The surface this nanobody covered was a mostly helical patch on a PIN domain-containing protein from Moraxella, where greasy side chains lay among polar and charged ones. Everything said here about structures and binding was predicted by computer, and none of it was measured in an experiment.

The target sequence: MNKSCFFDSNILIYAMSDDYPKNQIAQELLNTHHVVISTQVINEFCNVMIKKRYVDFDKLTYIISAFANDYDILTVDTKLAIHALNIKAKYHYSYWDSLMIACALQSNTPILYSEDMHHNHIIENKLTIINPFYKENP

The starting nanobody: QVQLVESGGGLVRTGGSLRLSCAASGSLSGLVRSKWYRQAPGLQREWIATIFNKDLIFYASSVEGRFTGSRENEETVYLYLNNLEPEDTAVYYCEVTDLDIRETYWGQGTQVTVSS

Co-folded model of the target and the binder:
């Protein structure tokens, strides 16, 4: 079985973009792991894909349906929002990044893949934040 | 129910080409997503390609530029294998998901063997 990992919205956005080689790296990650995301990730993905027009609008429902079939999706609730505030106070990430971290902790995944957070930062001795593009060569 | 049949495998020399087919025996809805995988002896199954429709197809880095996927219709997809190398030797599997009913089907696989 593939290892369960939590994914930030930017990984899904790259996977569906034409930004080579990040798009290919993201696609491989999403197809070789057991993927966990949150409803925050879904909403951020939709907002960016609509604004950037990386795919035709009529294909977004198709893509979201595939995500719902393939991935474990954690619903963001008030307990997670409160946890995010505690993470923000302790680690000084933005609220939205702190909510992403809180969701990853709740899902008991050992890795959170994200481009926008501190690479190799270890949270609560349980979660490691990994930028999968860190090794990308020029 | 729905059964998938992969075909088109065989023995081919290095540098050769093959076309693999994946065909469903039953009716699928219009919201279908297909994937290709391969498995060499002693290794884990490797993702190769994801095919949504004619315009939305993704490839693993190991095959990008050499392999091309296509969809004929909801029931049939192809994988064109070009510039084959001995490392491409594997059983190739097709996975088809009917997204409307959230059902996933697998074929029995088709063997591709690439000789020097």
């Amino acid at each position: 079985m593939n290892k369960s990992c939590f994914f930030d919205s930017n990984i899904l956005i790259y996977a569906m973009s034409d930004d080579y080689p990040k798009n290919q790296i993201a696609q491989e990650l999403l197809n070789t792991h057991h993927v966990v995301i949150s409803t925050q990730v879904i909403n951020e993905f939709c907002n960016v894909m609509i604004k950037k027009r990386y795919v035709d609008f009529d294909k977004l429902t198709y893509i979201i349906s595939a995500f719902a079939n393939d991935y474990d999706i954690l619903t963001v609730d008030t307990k997670l929002a409160i946890h995010a505030l505690n993470i923000k106070a302790k680690y000084h990430y933005s609220y939205w990044d702190s909510l992403m971290i809180a969701c990853a902790l709740q899902s008991n995944t050992p890795i959170l893949y994200s481009e926008d957070m501190h690479h190799n930062h270890i949270i609560e001795n349980k979660l490691t934040i990994i930028n999968p593009f860190y090794k990308e060569n020029p | 129910q729905v059964q998938l049949v992969e075909s088109g495998g065989g023995l081919v020399r290095t540098g050769g080409s093959l076309r693999l087919s994946c065909a469903a025996s039953g009716s699928l809805s219009g919201l279908v997503r297909s994937k290709w995988y391969r498995q060499a002896p002693g290794l884990q199954r490797e993702w190769i390609a994801t095919i949504f429709n004619k315009d939305l197809i993704f490839y693993a880095s190991s095959v990008e530029g050499r392999f091309t996927g296509s969809r004929e219709n909801e029931e049939t997809v192809y994988l064109y294998l070009n510039n084959l190398e001995p490392e491409d030797t594997a059983v190739y599997y097709c996975e088809v998901t009917d997204l409307d009913i959230r059902e996933t089907y697998w074929g029995q696989g088709t063997q591709v063997t690439v000789s020097s």

Residues are numbered straight along each chain, without an antibody numbering scheme. At the outset, the binder's CDR1 and CDR2 gathered around target Y62, CDR3 lay along target S65 to N69, and the framework met target Q24, Q27, E28 and N31. Each design made one or two swaps in the parent, the best binder up to that point.

We begin in CDR3, with E103R and T104N. E103 had no steady partner, and T104 only grazed target N69. The design ranked higher and became the parent. R103 now brushed N69, while N104 formed a hydrogen bond to it. Two amides pair readily, which may have helped, though the swaps were never tested apart.

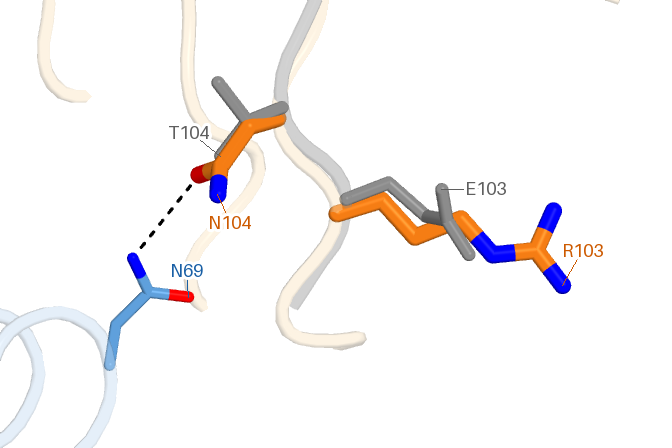
E103R and T104N beside target N69, with old side chains in gray, new ones in orange and target residues in blue. The close-ups each come from a single predicted structure, whose polar contacts are dashed; the text counts only contacts that most of the models share.

The next design combined V32I in CDR1 with L99H in CDR3. V32 had a backbone hydrogen bond to target Y62, and L99 rested against Y62, S65, A66 and N69. This pair ranked far lower, and no reliable binding arrangement emerged. A polar ring may have fitted poorly where leucine had been, but the bulkier I32 could also have been responsible.

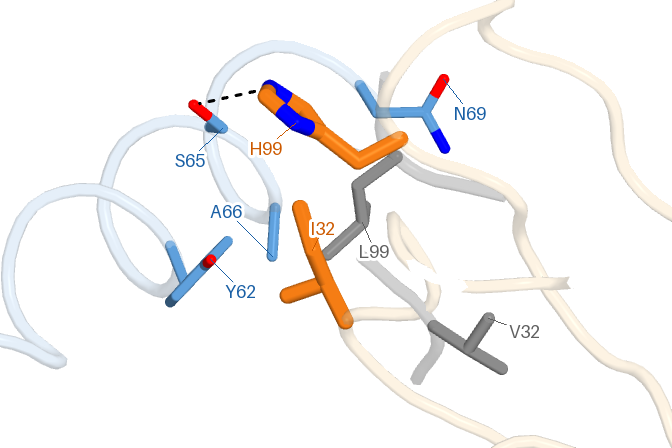
V32I and L99H with target Y62, S65, A66 and N69.

Then came R33S in CDR1 with N53D in CDR2. R33 formed a salt bridge with target D70, and N53 leaned on target Y62. The result ranked lower. S33 merely skimmed Y62, D53 made a salt bridge to target K59, and binder T97 settled against target N69. One charge pair had been traded for another, and this design alone could not separate their effects.

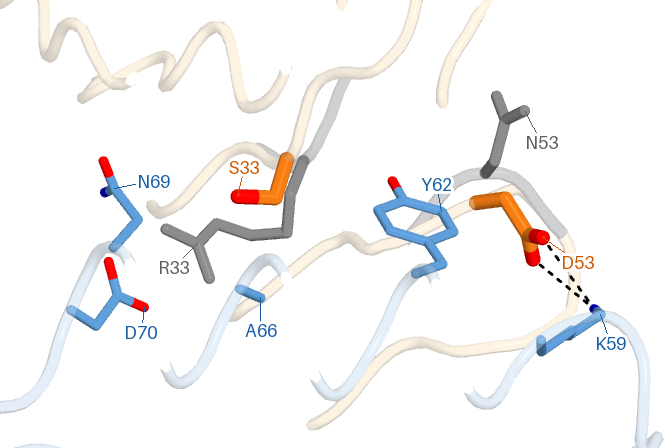
R33S and N53D with target K59, Y62 and D70.

F52D replaced a CDR2 ring that lay against target Y62 and A66. It ranked far lower, with no trustworthy placement of the binder. Most likely a short, charged side chain could not stand in for a broad hydrophobic one.

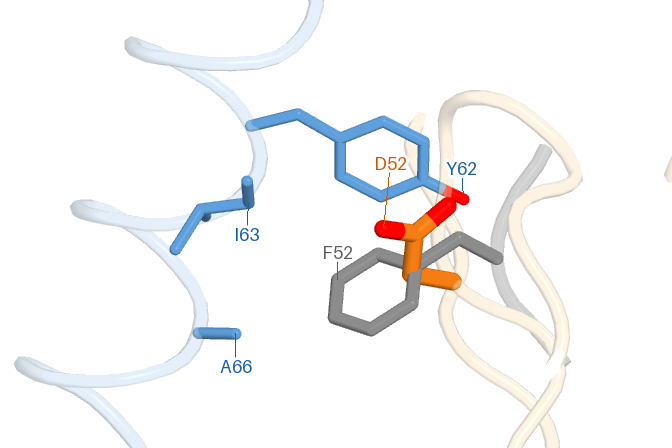
F52D laid onto the parent's pose, with target Y62, I63 and A66.

F52L exchanged the same ring, the partner of target Y62 and A66, for leucine. That design ranked lower. L52 made a backbone hydrogen bond to Y62 but lost the packing. Elsewhere, binder T50 replaced K35 in bonding to target N31, and binder W47 came off target Q27. Being hydrophobic was apparently not enough.

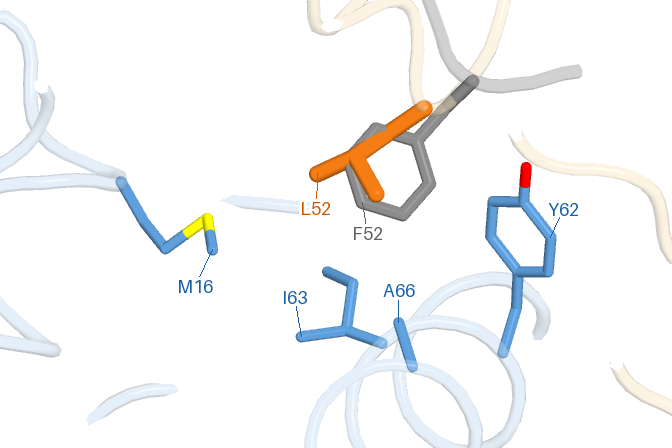
F52L with target M16, Y62, I63 and A66.

In CDR1, L31W enlarged a side chain that sat on target Y62. The ranking was about the same, so the parent stayed. W31 lay on target T61 and S65 instead, suggesting that there was room for bulk here but little reward for it.

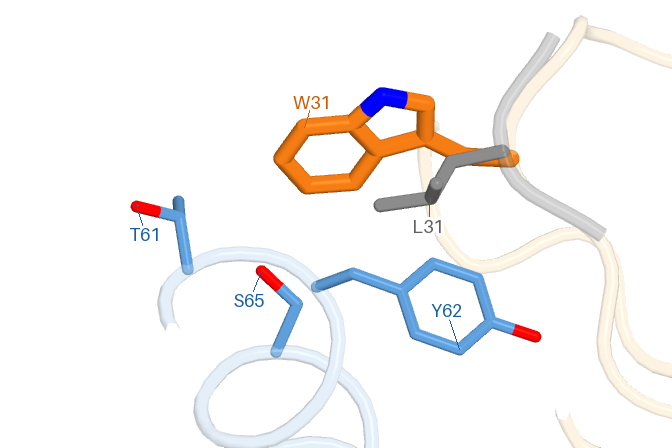
L31W with target T61, Y62 and S65.

R33Q put a neutral amide in place of the arginine paired with target D70. It ranked lower. Q33 made only glancing contact with target Y62, A66 and D70. Other contacts shifted, with binder D55 reaching target K59 and binder E64 releasing target Q24. Both replacements of R33 had removed its salt bridge, so the positive charge probably mattered.

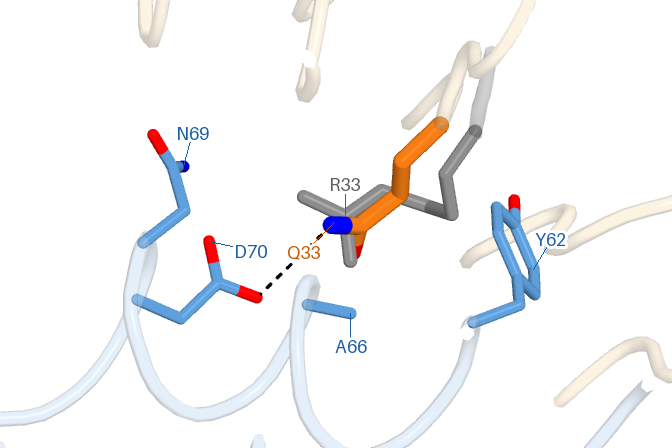
R33Q with target Y62, A66, N69 and D70.

With F52M, a flexible chain took over from the ring on target Y62 and A66. The design ranked lower than the parent. M52 touched Y62, I63 and A66, yet the binder lost its links from K35 to target N31, W47 to Q27 and E64 to Q24, while gaining others. Reaching the same neighbors apparently did not reproduce the fit of a flat, rigid ring.

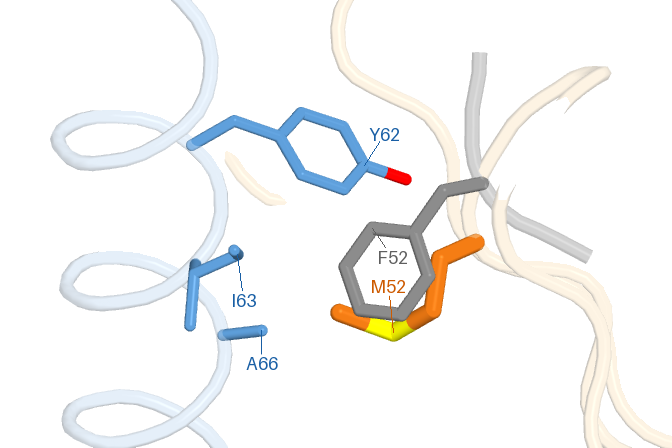
F52M with target Y62, I63 and A66.

V32A and F52I arrived together, changing the valine whose backbone bonded to target Y62 and the ring that covered Y62 and A66. Together they ranked far lower. A32 kept the bond, as a backbone contact can. I52 bonded to and packed against Y62 but missed A66. Lost packing was a plausible cause, though either swap might have contributed.

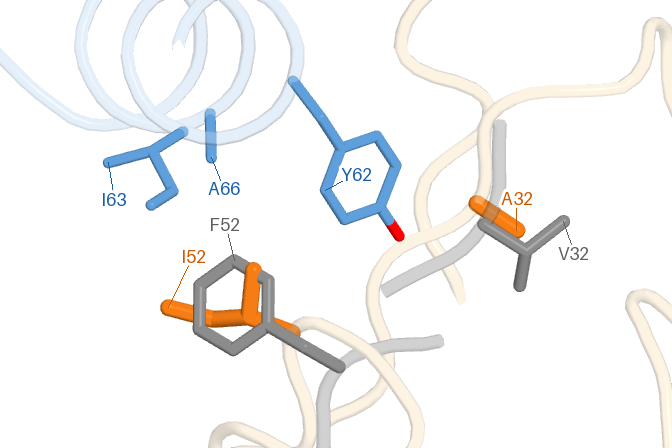
V32A and F52I with target Y62, I63 and A66.

Another CDR2 design paired F52W with K54Q. F52 lay on target Y62 and A66, while K54 had no lasting contact. This one ranked about level with the parent, which was retained. W52 spread across target M16, Y62, I63 and A66, and Q54 stayed free. Binder K35 lost its salt bridge to target D70, and binder L56 left target I63. A larger aromatic seemed acceptable, its extra reach perhaps offset by those losses.

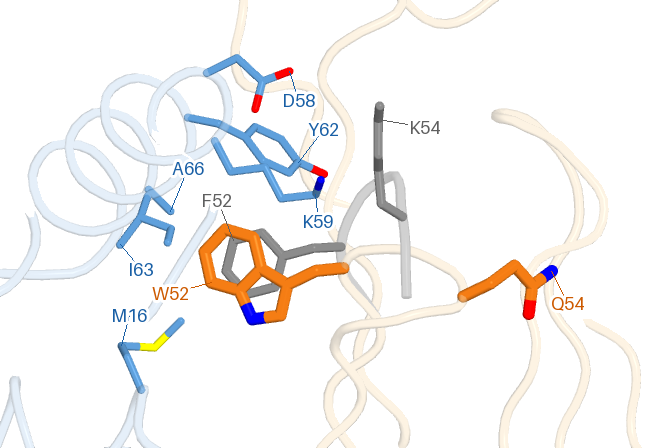
F52W and K54Q with target M16, Y62, I63 and A66.

Y59D altered a CDR2 tyrosine that hardly reached target Q24. The design ranked far lower. D59 brushed Q24 and Q27, and target N31 again switched from binder K35 to T50. These contacts did little to explain so large a drop, but the tyrosine may have supported the nanobody's own structure.

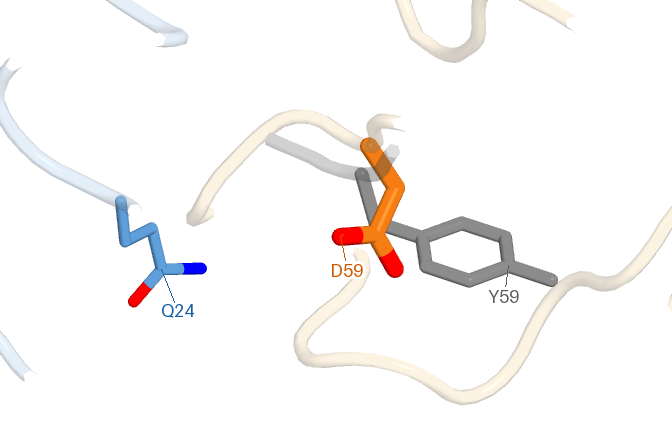
Y59D beside target Q24.

Also in CDR2, T50I changed a threonine in faint contact with target N31. It too ranked far lower. I50 touched N31 just as lightly, but the hydrogen bond from binder K35 to N31 was gone. A larger side chain with no hydroxyl may have disturbed this polar spot.

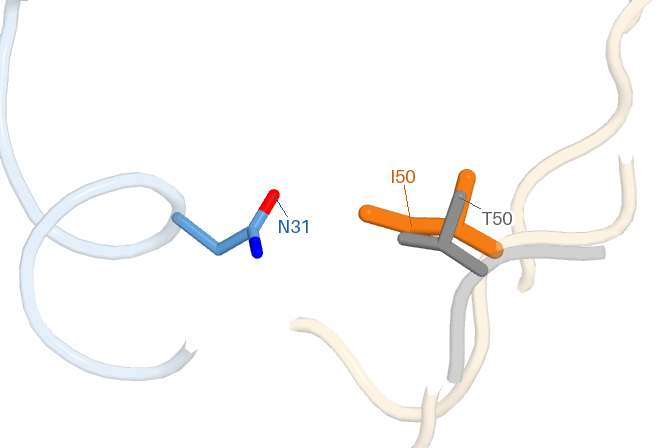
T50I beside target N31.

F52I was then made alone, in place of the ring on target Y62 and A66. It ranked far lower, showing that it could do that much damage without V32A. Again I52 held Y62 but not A66, and binder W47 lost target Q27. Isoleucine, branched close to the backbone, probably had the wrong shape for a site that suited aromatic rings.

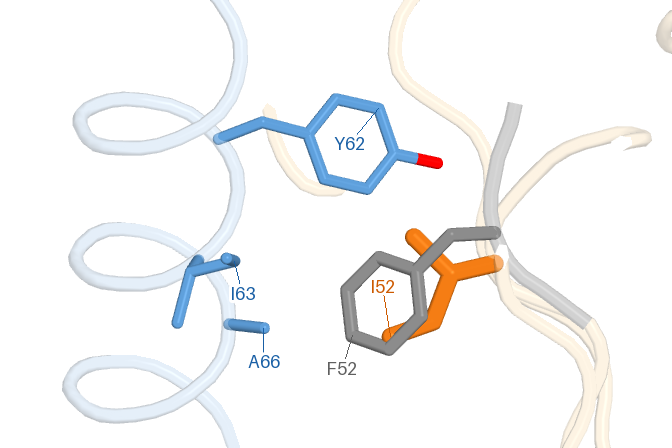
F52I with target Y62, I63 and A66.

N53D was likewise made alone, changing the asparagine that leaned on target Y62. This design ranked higher and took over as parent. D53 formed a salt bridge with target K59, a likely source of the gain. That pointed to R33S as the liability in the earlier pair, where it had masked a useful swap.

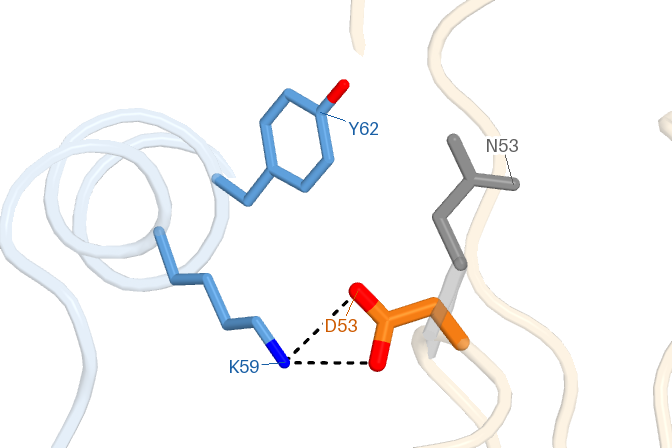
N53D with target K59 and Y62.

In CDR3, T97I replaced a threonine that just grazed target N69. The ranking came out far lower. I97 pressed against N69 and binder L56 gained target M16, but binder R102 came away from target A68. Added hydrophobic bulk may have crowded the loop against a polar neighbor.

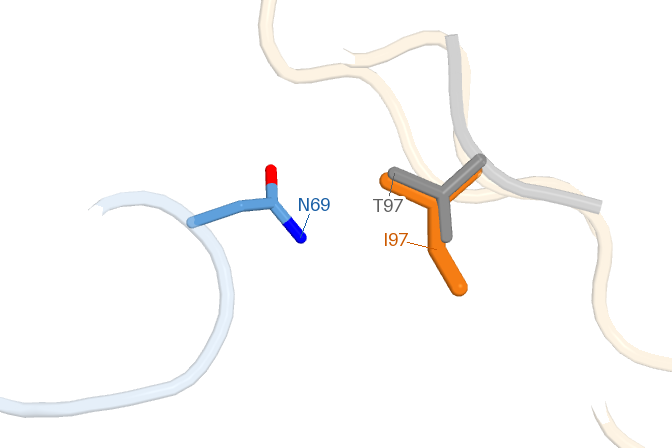
T97I beside target N69.

T97S removed a methyl group from that same threonine at the fringe of target N69. It ranked higher and was carried forward. S97 still only grazed N69, so no new contact accounted for the gain. Perhaps a smaller side chain let CDR3 sit more comfortably.

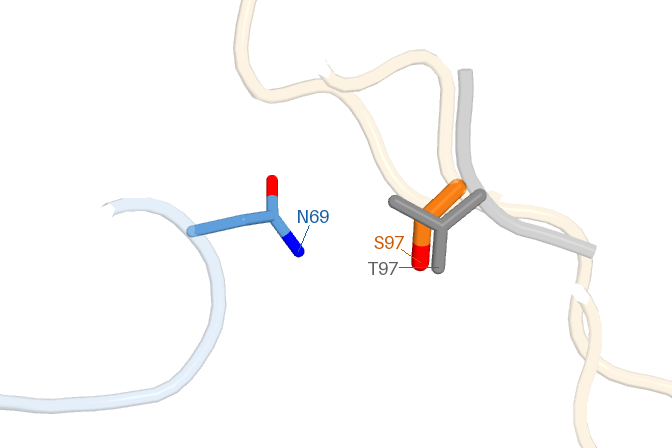
T97S beside target N69.

S97E then lengthened that serine, with its light touch on target N69, into an acid. The design ranked far lower. E97 came close to target D70, where like charges would be expected to repel. Binder R102 gained a hydrogen bond to the backbone of target A68, and binder L56 reached target M16, evidently without making up the loss.

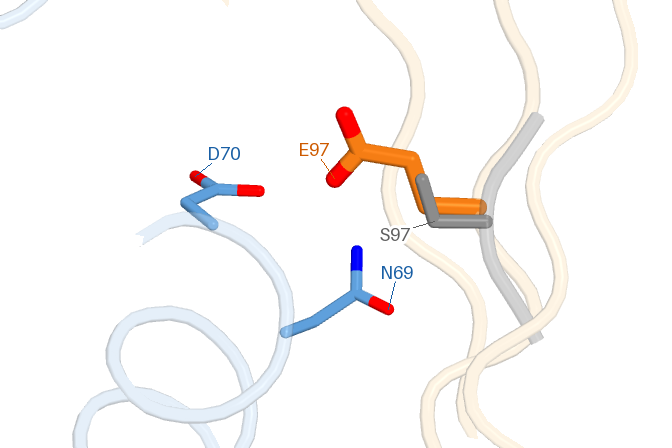
S97E with target N69 and D70.

F58E placed an acid in CDR2, where a ring had rested on target M16 and Q27. This swap ranked far lower. E58 stayed against Q27 and hydrogen-bonded to target N31, but left M16, while binder K35 lost N31 and W47 lost Q27. A new polar contact was probably poor compensation for uncovering the greasy methionine.

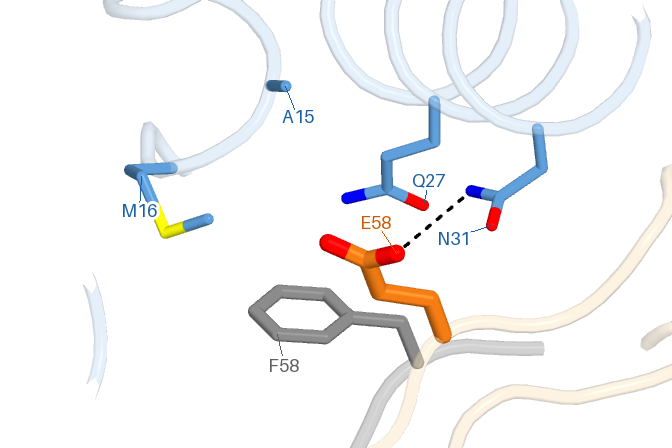
F58E with target A15, M16, Q27 and N31.

The best design overall was therefore the one made by T97S, which also carried N53D, E103R and T104N. It ranked far higher than the start, and its interface was predicted with confidence.

Its sequence: QVQLVESGGGLVRTGGSLRLSCAASGSLSGLVRSKWYRQAPGLQREWIATIFDKDLIFYASSVEGRFTGSRENEETVYLYLNNLEPEDTAVYYCEVSDLDIRRNYWGQGTQVTVSS

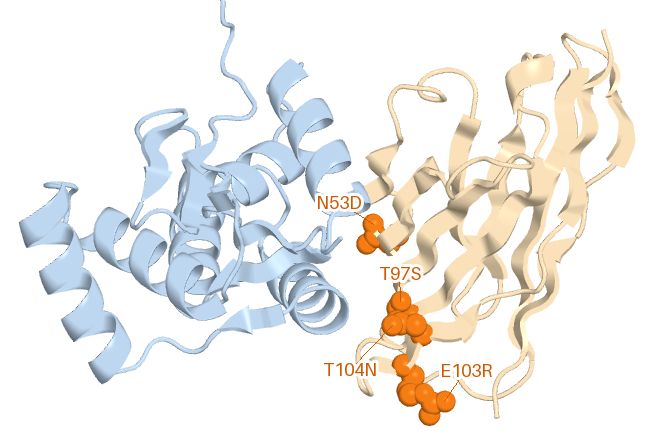
The whole final complex, with the target in pale blue, the binder in pale orange and the side chains that differ from the start as orange spheres.

So what did this target want? The predictions favored aromatic cover for its hydrophobic patch: F52, or possibly tryptophan, over target Y62, I63 and A66, and F58 over target M16 and Q27. They favored matching charges on either side, with binder R33 facing target D70 and binder D53 facing target K59. Near target N69 they preferred a small serine at binder position 97, together with the R103 and N104 pair. Binder L99, K35, W47 and S61 completed the modelled interface, although none was tested alone.

The predictions argued against nonaromatic side chains at binder position 52, neutral ones at 33, bulk at 97, and acids near target D70 or over the hydrophobic patch. They also favored keeping binder T50 and Y59, which scarcely touched the target yet proved costly to replace.